Engineer: A tryptophan on one strand of the target stands out at this site. The target is the molybdopterin synthase catalytic subunit from a Verrucomicrobiota bacterium, and the design is a 65-residue minibinder.

Target: MKLFVQLSSDPIAPLPDAGDSTAGAVITFSGVVRDKEENHPITSLFYEAYHPMAEAQIRDIAQKLSNQHPCTSVEILHRLGHIQVGEASLWIRVKAPHRKEAFALLTQFLDRLKQDVPIWKTQPSQ

Starting binder: DLERIIRMGKNFYEYHKKNGKDDEDFKNNKITLKIELKDGKVIYQLIDPKGKVKNEMILPEDYRN

Structure prediction before any mutation:
């Protein structure tokens, strides 16, 4: 399984796609900053991470989930720092032979990311 | 949410234990995990037998990803 993980303050740009003839399903997910945080209007968020544990936890979670839901590729970009409303904070591409494995990995990864990875939002701006 | 705070503390301890596997204090289970809630923050510390802080992670108490 191919695995790529990057945490960066740079704006997210989708990675080049070399293709995979063995993958019948490709799912791309974008987590986008919304105009409300806990029902309060905001204009931006600030993301921080505990390095390098955040990266290591993401890699470990993705590898373990791929063992349970065989996928050929998982690519994860998480943006840090100030992120404006409408900009992506998270980008994930999952490739799998079939859609069931791709959706299962993606949904479970998103839950684990919230629970187990030290990446957090601080001081929303209005 | 106390469960989430404890879960993250366990992850923090296990991460540093794995990456400190040559450390005799980790090998001999002599490292203390301290969790403190103060001023709206959660402070995680790994403390050696001499009371020295080896690692520290500070998060907002109600952090969200």
């Amino acid at each position: 399984m191919k695995l790529f993980v990057q945490l960066s303050s740079d704006p997210i740009a989708p990675l080049p796609d070399a293709g995979d003839s063995t993958a019948g399903a490709v799912i791309t997910f974008s987590g986008v900053v919304r105009d409300k945080e806990e029902n309060h209007p905001i204009t931006s968020l600030f993301y921080e991470a505990y390095h390098p544990m955040a990266e290591a936890q993401i890699r470990d979670i993705a590898q373990k989930l791929s063992n349970q839901h065989p996928c050929t590729s998982v690519e994860i970009l998480h943006r840090l720092g100030h992120i404006q409303v409408g900009e992506a904070s998270l980008w994930i591409r999952v490739k799998a032979p079939h859609r069931k494995e791709a959706f299962a990995l993606l949904t479970q990864f998103l839950d684990r990311l919230k629970q187990d990875v030290p990446i957090w939002k601080t001081q929303p701006s209005q | 949410d106390l469960e989430r705070i404890i879960r993250m503390g366990k992850n923090f301890y296990e991460y540093h234990k794995k990456n400190g596997k040559d450390d005799e204090d980790f090998k001999n289970n002599k490292i203390t995990l301290k969790i403190e809630l103060k001023d709206g923050k959660v402070i995680y510390q790994l403390i050696d037998p001499k009371g020295k802080v080896k690692n520290e992670m500070i998060l907002p108490e109600d952090y969200r990803n």

How do they meet?

Analyst: That tryptophan is the target's W120, and the binder's L59, P60 and Y63 rest against it. The binder's first helix lies across target residues Y50, P52, M53, A56 and D116 to P118, while its tail reaches E38, H78 and K121. All structures and outcomes here are computed, with no measurement behind them.

Engineer: Describe the change in predicted affinity from E56->Q.

Analyst: Predicted affinity holds steady. Position 56, on the binder's third strand, only grazes the target's Y50 with either side chain, so its charge seems unimportant. The starting design stays.

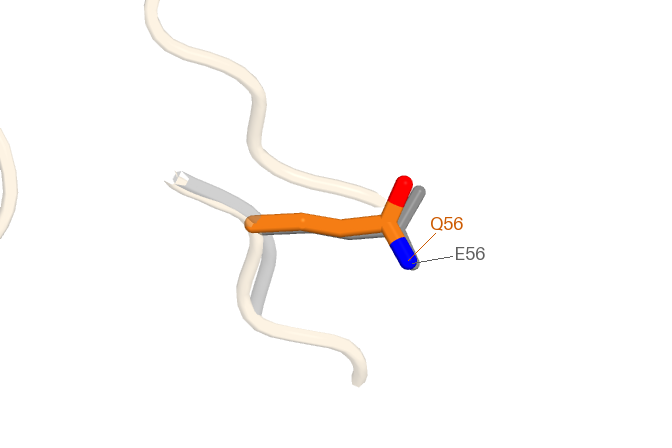
E56->Q, with the old side chain gray and the new one orange; target residues are blue in the close-ups, but none is near enough to draw here. Only one of the repeated predictions is pictured each time, with dashes for its possible hydrogen bonds; the text follows the consensus of the predictions, so the two can differ.

Engineer: Is the R64->M variant likely to gain or lose affinity?

Analyst: Likely neither. In the binder's tail, R64 forms a salt bridge with the target's E38 and a backbone hydrogen bond with K121. Methionine makes no lasting contact, while the binder's R4 gains a hydrogen bond to the backbone of the target's K114. That may compensate, or the salt bridge may be worth little. R64 stays.

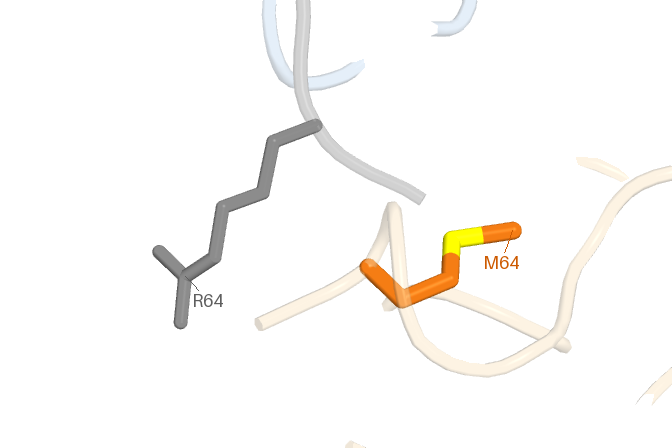
R64->M, with the old binder laid onto the new pose and no target residue near enough to draw.

Engineer: Does E56->D make the binder less effective?

Analyst: No, it is predicted to be equally effective. With the shorter acid, the glancing touch on the target's Y50 becomes a hydrogen bond from the binder's backbone. That brings no evident benefit, and the mutation is not kept.

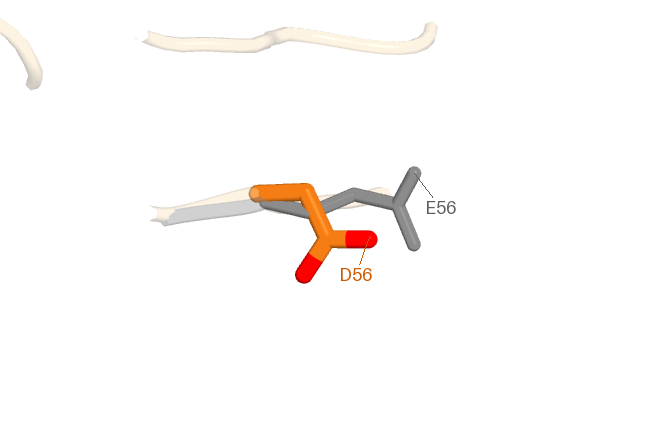
E56->D, with no target residue close enough to show.

Engineer: Is the Y63->F variant a poorer binder than the best design so far?

Analyst: No, it is modelled as equivalent. Both rings lie against the target's W120 from the binder's tail, so the tyrosine hydroxyl appears dispensable here. We continue from the starting design.

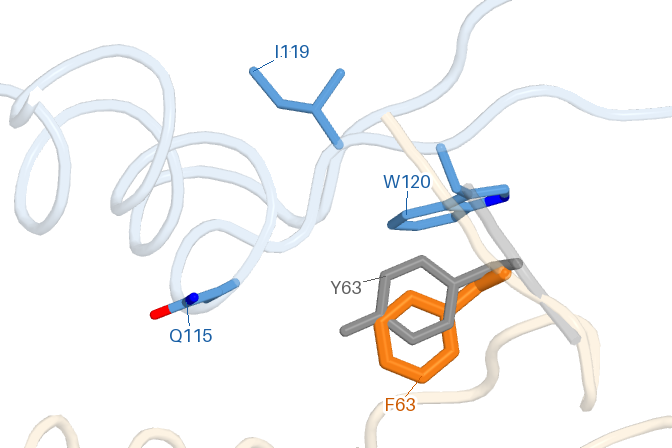
Y63->F beside the target's Q115, I119 and W120.

Engineer: So if I introduce N65->H, does binding go down?

Analyst: No, predicted binding goes up. The binder's terminal asparagine hydrogen-bonds to the target's H78 and the backbone of L113, and sits against K114 and I119. Histidine keeps the bond to H78, gives up the one to L113, and nestles against all four residues. Its backbone also bonds to the target's K121, and the binder's Y63 gains a bond to the backbone of V117. A flat ring that can still hydrogen-bond probably fills this partly nonpolar spot better. This becomes the best design so far.

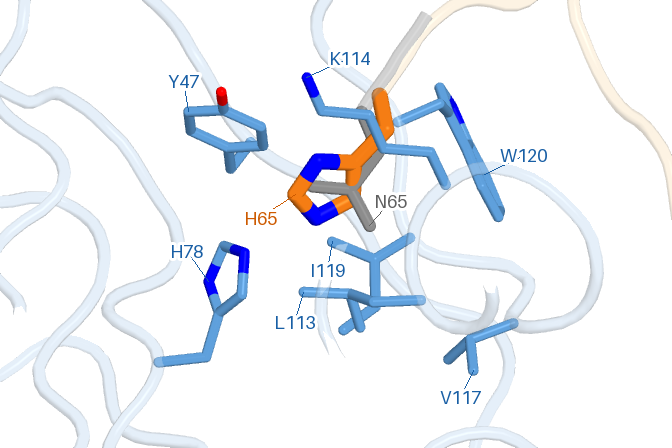
N65->H among the target's Y47, H78, L113, K114, V117, I119 and W120.

Engineer: With H65 in place, what does M57->F do to predicted affinity?

Analyst: Predicted affinity falls. From the binder's third strand, M57 lies against the target's Y50 and P118. Phenylalanine keeps both and reaches W120, but the binder's M8 loses touch with the target's D116, and Y63 loses its bond to V117. The rigid ring may disturb its neighbours where flexible methionine adapts. M57 stays.

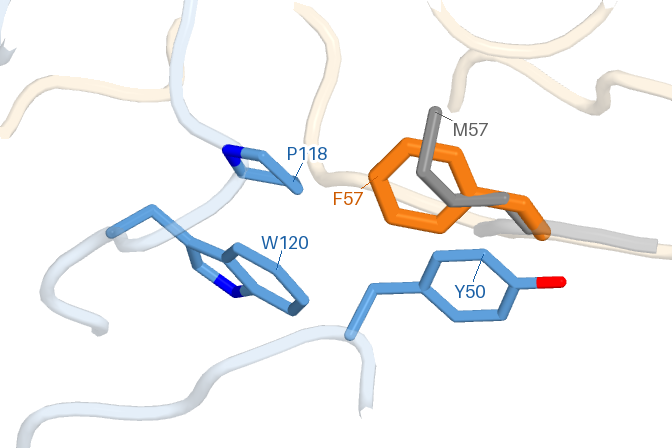
M57->F with the target's Y50, P118 and W120.

Engineer: Would you expect E56->W/P60->A to gain or lose affinity?

Analyst: It is expected to lose affinity. Binder position 56 still only brushes the target's Y50. P60, on the same strand, rests on the target's W120, whereas alanine just skims W120, K121 and T122. The binder shifts: its Y63 loses both W120 and V117, and its R64 loses the salt bridge to E38, though R7 now leans on the target's D116. Removing the proline is a plausible cause, but the two mutations aren't separated. Neither is kept.

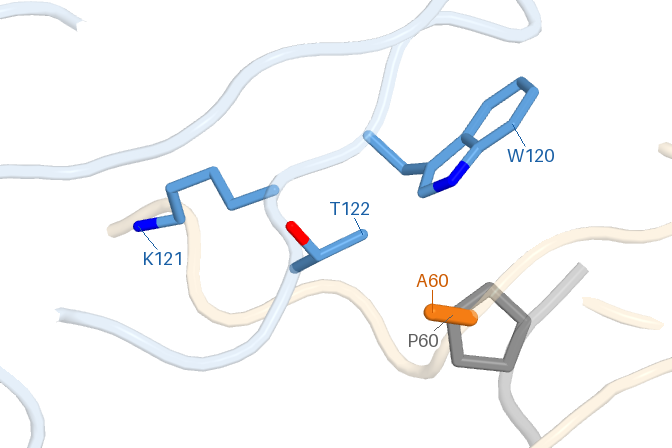
P60->A near the target's W120, K121 and T122.

Engineer: Does P60->F leave the binder less effective?

Analyst: Yes, it is predicted to be less effective. Phenylalanine covers the target's W120 and also T122, and the binder's R7 settles against D116. In the binder's tail, however, Y63 loses its bond to the target's V117 and R64 its backbone bond to K121. Proline restricts the backbone, so it may help position the tail in a way that extra bulk cannot. P60 stays.

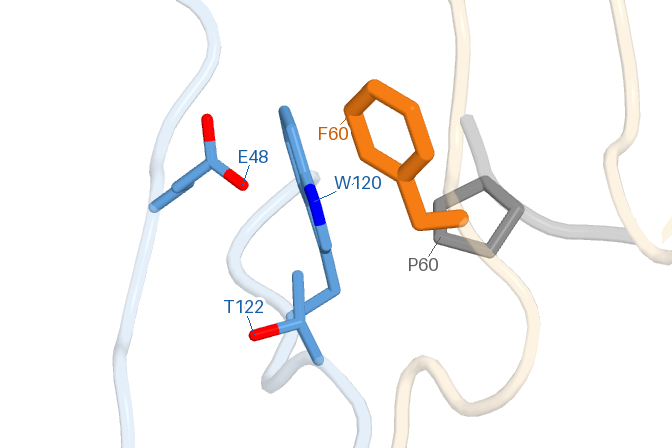
P60->F beside the target's E48, W120 and T122.

Engineer: Is Y15->R a poorer binder than the best design so far?

Analyst: Yes, poorer by prediction. Y15, on the binder's first helix, covers the target's P52, M53 and A56. Arginine finds no stable partner, and the binder adopts a different pose. That nonpolar patch probably suits a broad ring much better than a flexible, charged side chain. Y15 is retained.

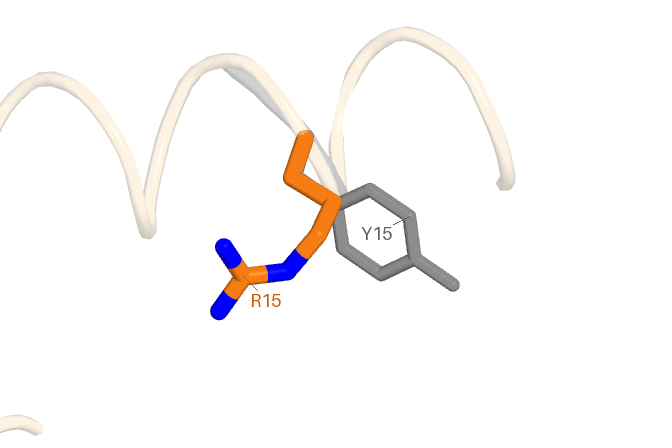
Y15->R, with the old binder laid onto the new pose and no target residue within drawing range.

Engineer: If I put in R7->I, does binding go down?

Analyst: Yes, predicted binding drops. R7, on the same binder helix, forms a salt bridge with the target's D116. Isoleucine is shorter and uncharged, and only grazes Q115 and D116. Losing the charge pair is the likely cost, so R7 stays.

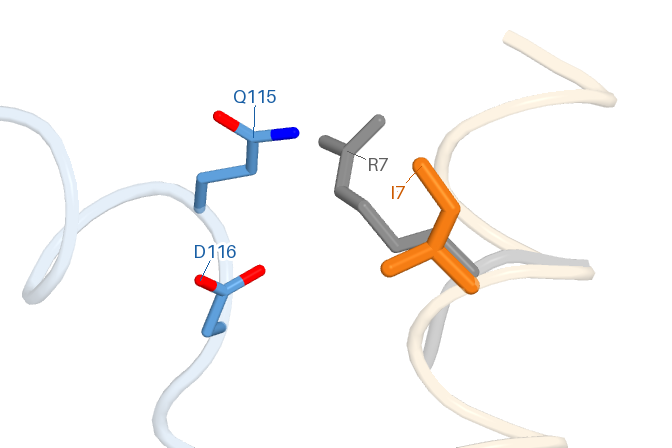
R7->I next to the target's Q115 and D116.

Engineer: Describe the change in predicted affinity from M57->W/H65->A.

Analyst: Predicted affinity falls sharply. Like phenylalanine, tryptophan at binder position 57 adds the target's W120 to Y50 and P118, but the binder's P60 comes off W120 and Y63 loses its bond to V117. Alanine at 65 keeps K114 and the backbone bond to K121 while giving up H78, L113 and I119. The binder's R7 gains contact with the target's Q115, including a bond to its backbone. Crowding at 57 and a vacated space at 65 could both contribute, in unknown shares. Neither mutation is carried forward.

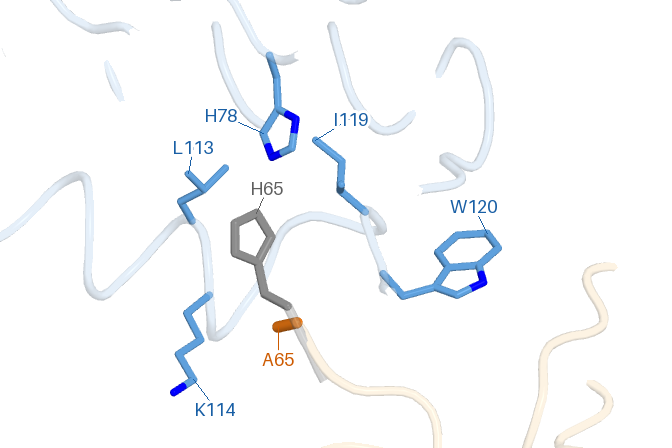
H65->A with the target's H78, L113, K114, I119 and W120.

Engineer: Is E56->L likely to gain or lose affinity?

Analyst: Probably neither; predicted affinity holds. Leucine skims the target's Y50 just as glutamate does. This binder position seems too peripheral for a nonpolar side chain to add anything, and E56 remains.

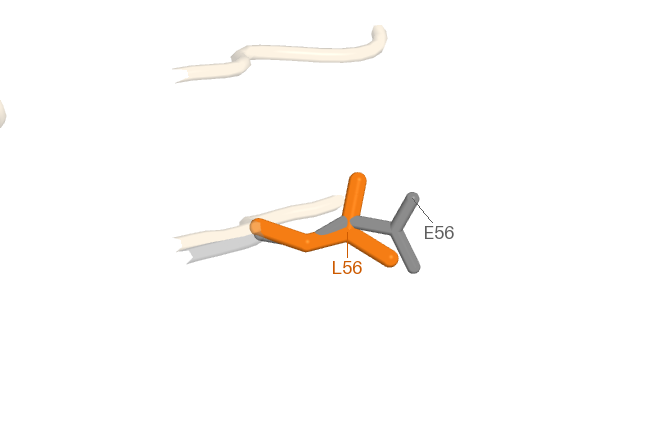
E56->L, with no target residue near enough to appear.

Engineer: Does N11->L/Y63->A make the binder less effective?

Analyst: No, it is predicted to be more effective. N11, on the binder's first helix, hydrogen-bonds to the side chain and backbone of the target's D116, while leucine simply rests against that residue. In the tail, alanine still touches the target's W120 but lacks tyrosine's bond to V117. The binder's M8 also loses contact with D116. These contacts don't explain the gain, and neither mutation can be credited alone. The result does caution against blaming earlier drops on the V117 bond by itself. Both mutations join H65 in the best design so far.

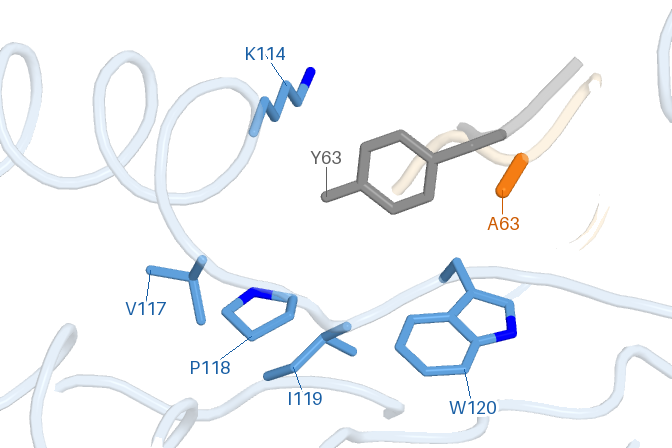
Y63->A among the target's K114, V117, P118, I119 and W120.

Engineer: Is the L59->M variant a poorer binder than that design?

Analyst: No, it is modelled as a better one. Both side chains lie against the target's W120 from the binder's third strand, so the contacts show no clear reason. Unbranched methionine, with its polarizable sulfur, may fit the aromatic ring more closely. M59 is carried forward.

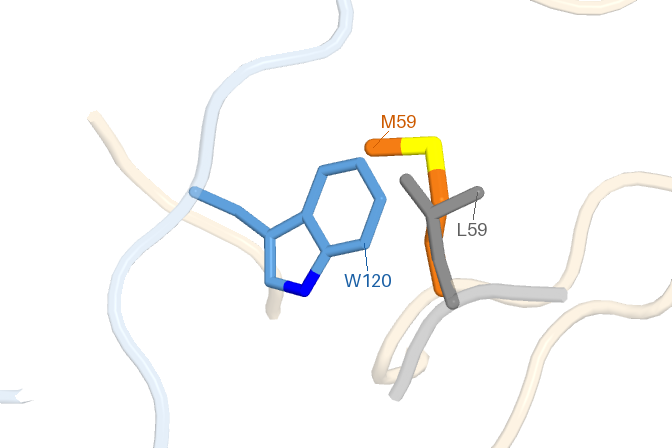
L59->M against the target's W120.

Engineer: So if I introduce R7->H/R64->K, does binding go down?

Analyst: Yes, it is predicted to drop. Histidine at binder position 7 escapes arginine's nearness to the target's like-charged R112, but trades the salt bridge with D116 for a hydrogen bond. Lysine at 64 preserves both the salt bridge with the target's E38 and the backbone bond with K121. Together with R7->I, that points toward position 7, although this variant doesn't isolate it. Both arginines stay.

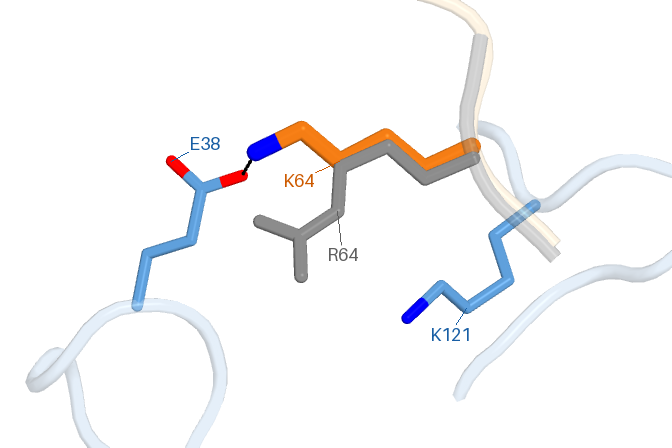
R64->K with the target's E38 and K121.

Engineer: How does predicted affinity change with F12->V/Y15->L?

Analyst: Predicted affinity falls steeply. On the binder's first helix, F12 covers the target's Y50 and M53, and Y15 covers P52, M53 and A56. Valine and leucine reach only M53, and the binder's H16 stops resting on Y50. New contacts, from the binder's E56 backbone to the target's Y50 and from H65 to Y47, don't make up for it. Smaller side chains apparently leave too much of the patch uncovered, though the loss can't be divided between them. Both rings are retained.

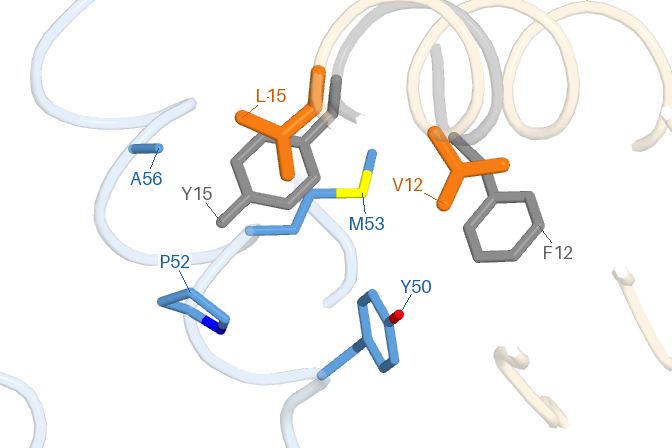
F12->V/Y15->L facing the target's Y50, P52, M53 and A56.

Engineer: Which design comes out best overall?

Analyst: The one carrying N11->L/L59->M/Y63->A/N65->H. It is predicted to bind far better than the start, and its interface is modelled with confidence.

Final binder: DLERIIRMGKLFYEYHKKNGKDDEDFKNNKITLKIELKDGKVIYQLIDPKGKVKNEMIMPEDARH

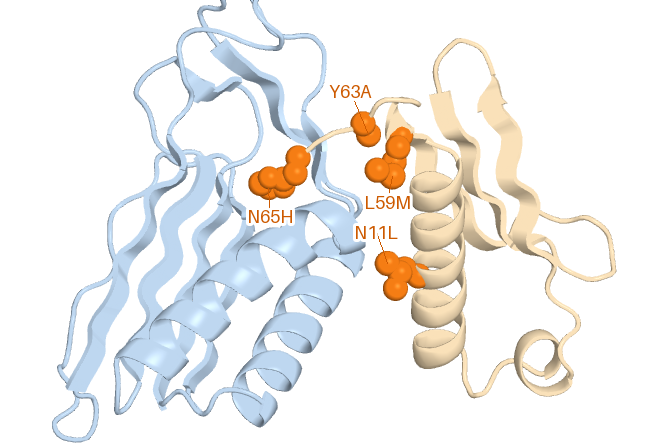
The whole final complex, with the target pale blue, the binder pale orange and the side chains that differ from the start as orange spheres.

Engineer: What does this target want from a binder?

Analyst: The predictions favor aromatic rings at binder positions 12 and 15 over the target's Y50, P52, M53 and A56, with H16 bonding to Y50. They favor arginine at 7 opposite the target's D116, and histidine at 65 among H78, L113, K114 and I119. Along the binder's third strand, they favor methionine at 57 against the target's Y50 and P118, and methionine at 59 and proline at 60 against W120. Leucine at 11 and alanine at 63 are supported as a pair. Position 56 tolerates several side chains, and the salt bridge from 64 looks optional, at least in the starting design.

The predictions argue against large rings at 57, replacing P60, removing the charge at 7, and stripping the aromatic side chains from the first helix. Touching more of the target is not enough, since bulkier residues near W120 add contacts yet lower predicted affinity.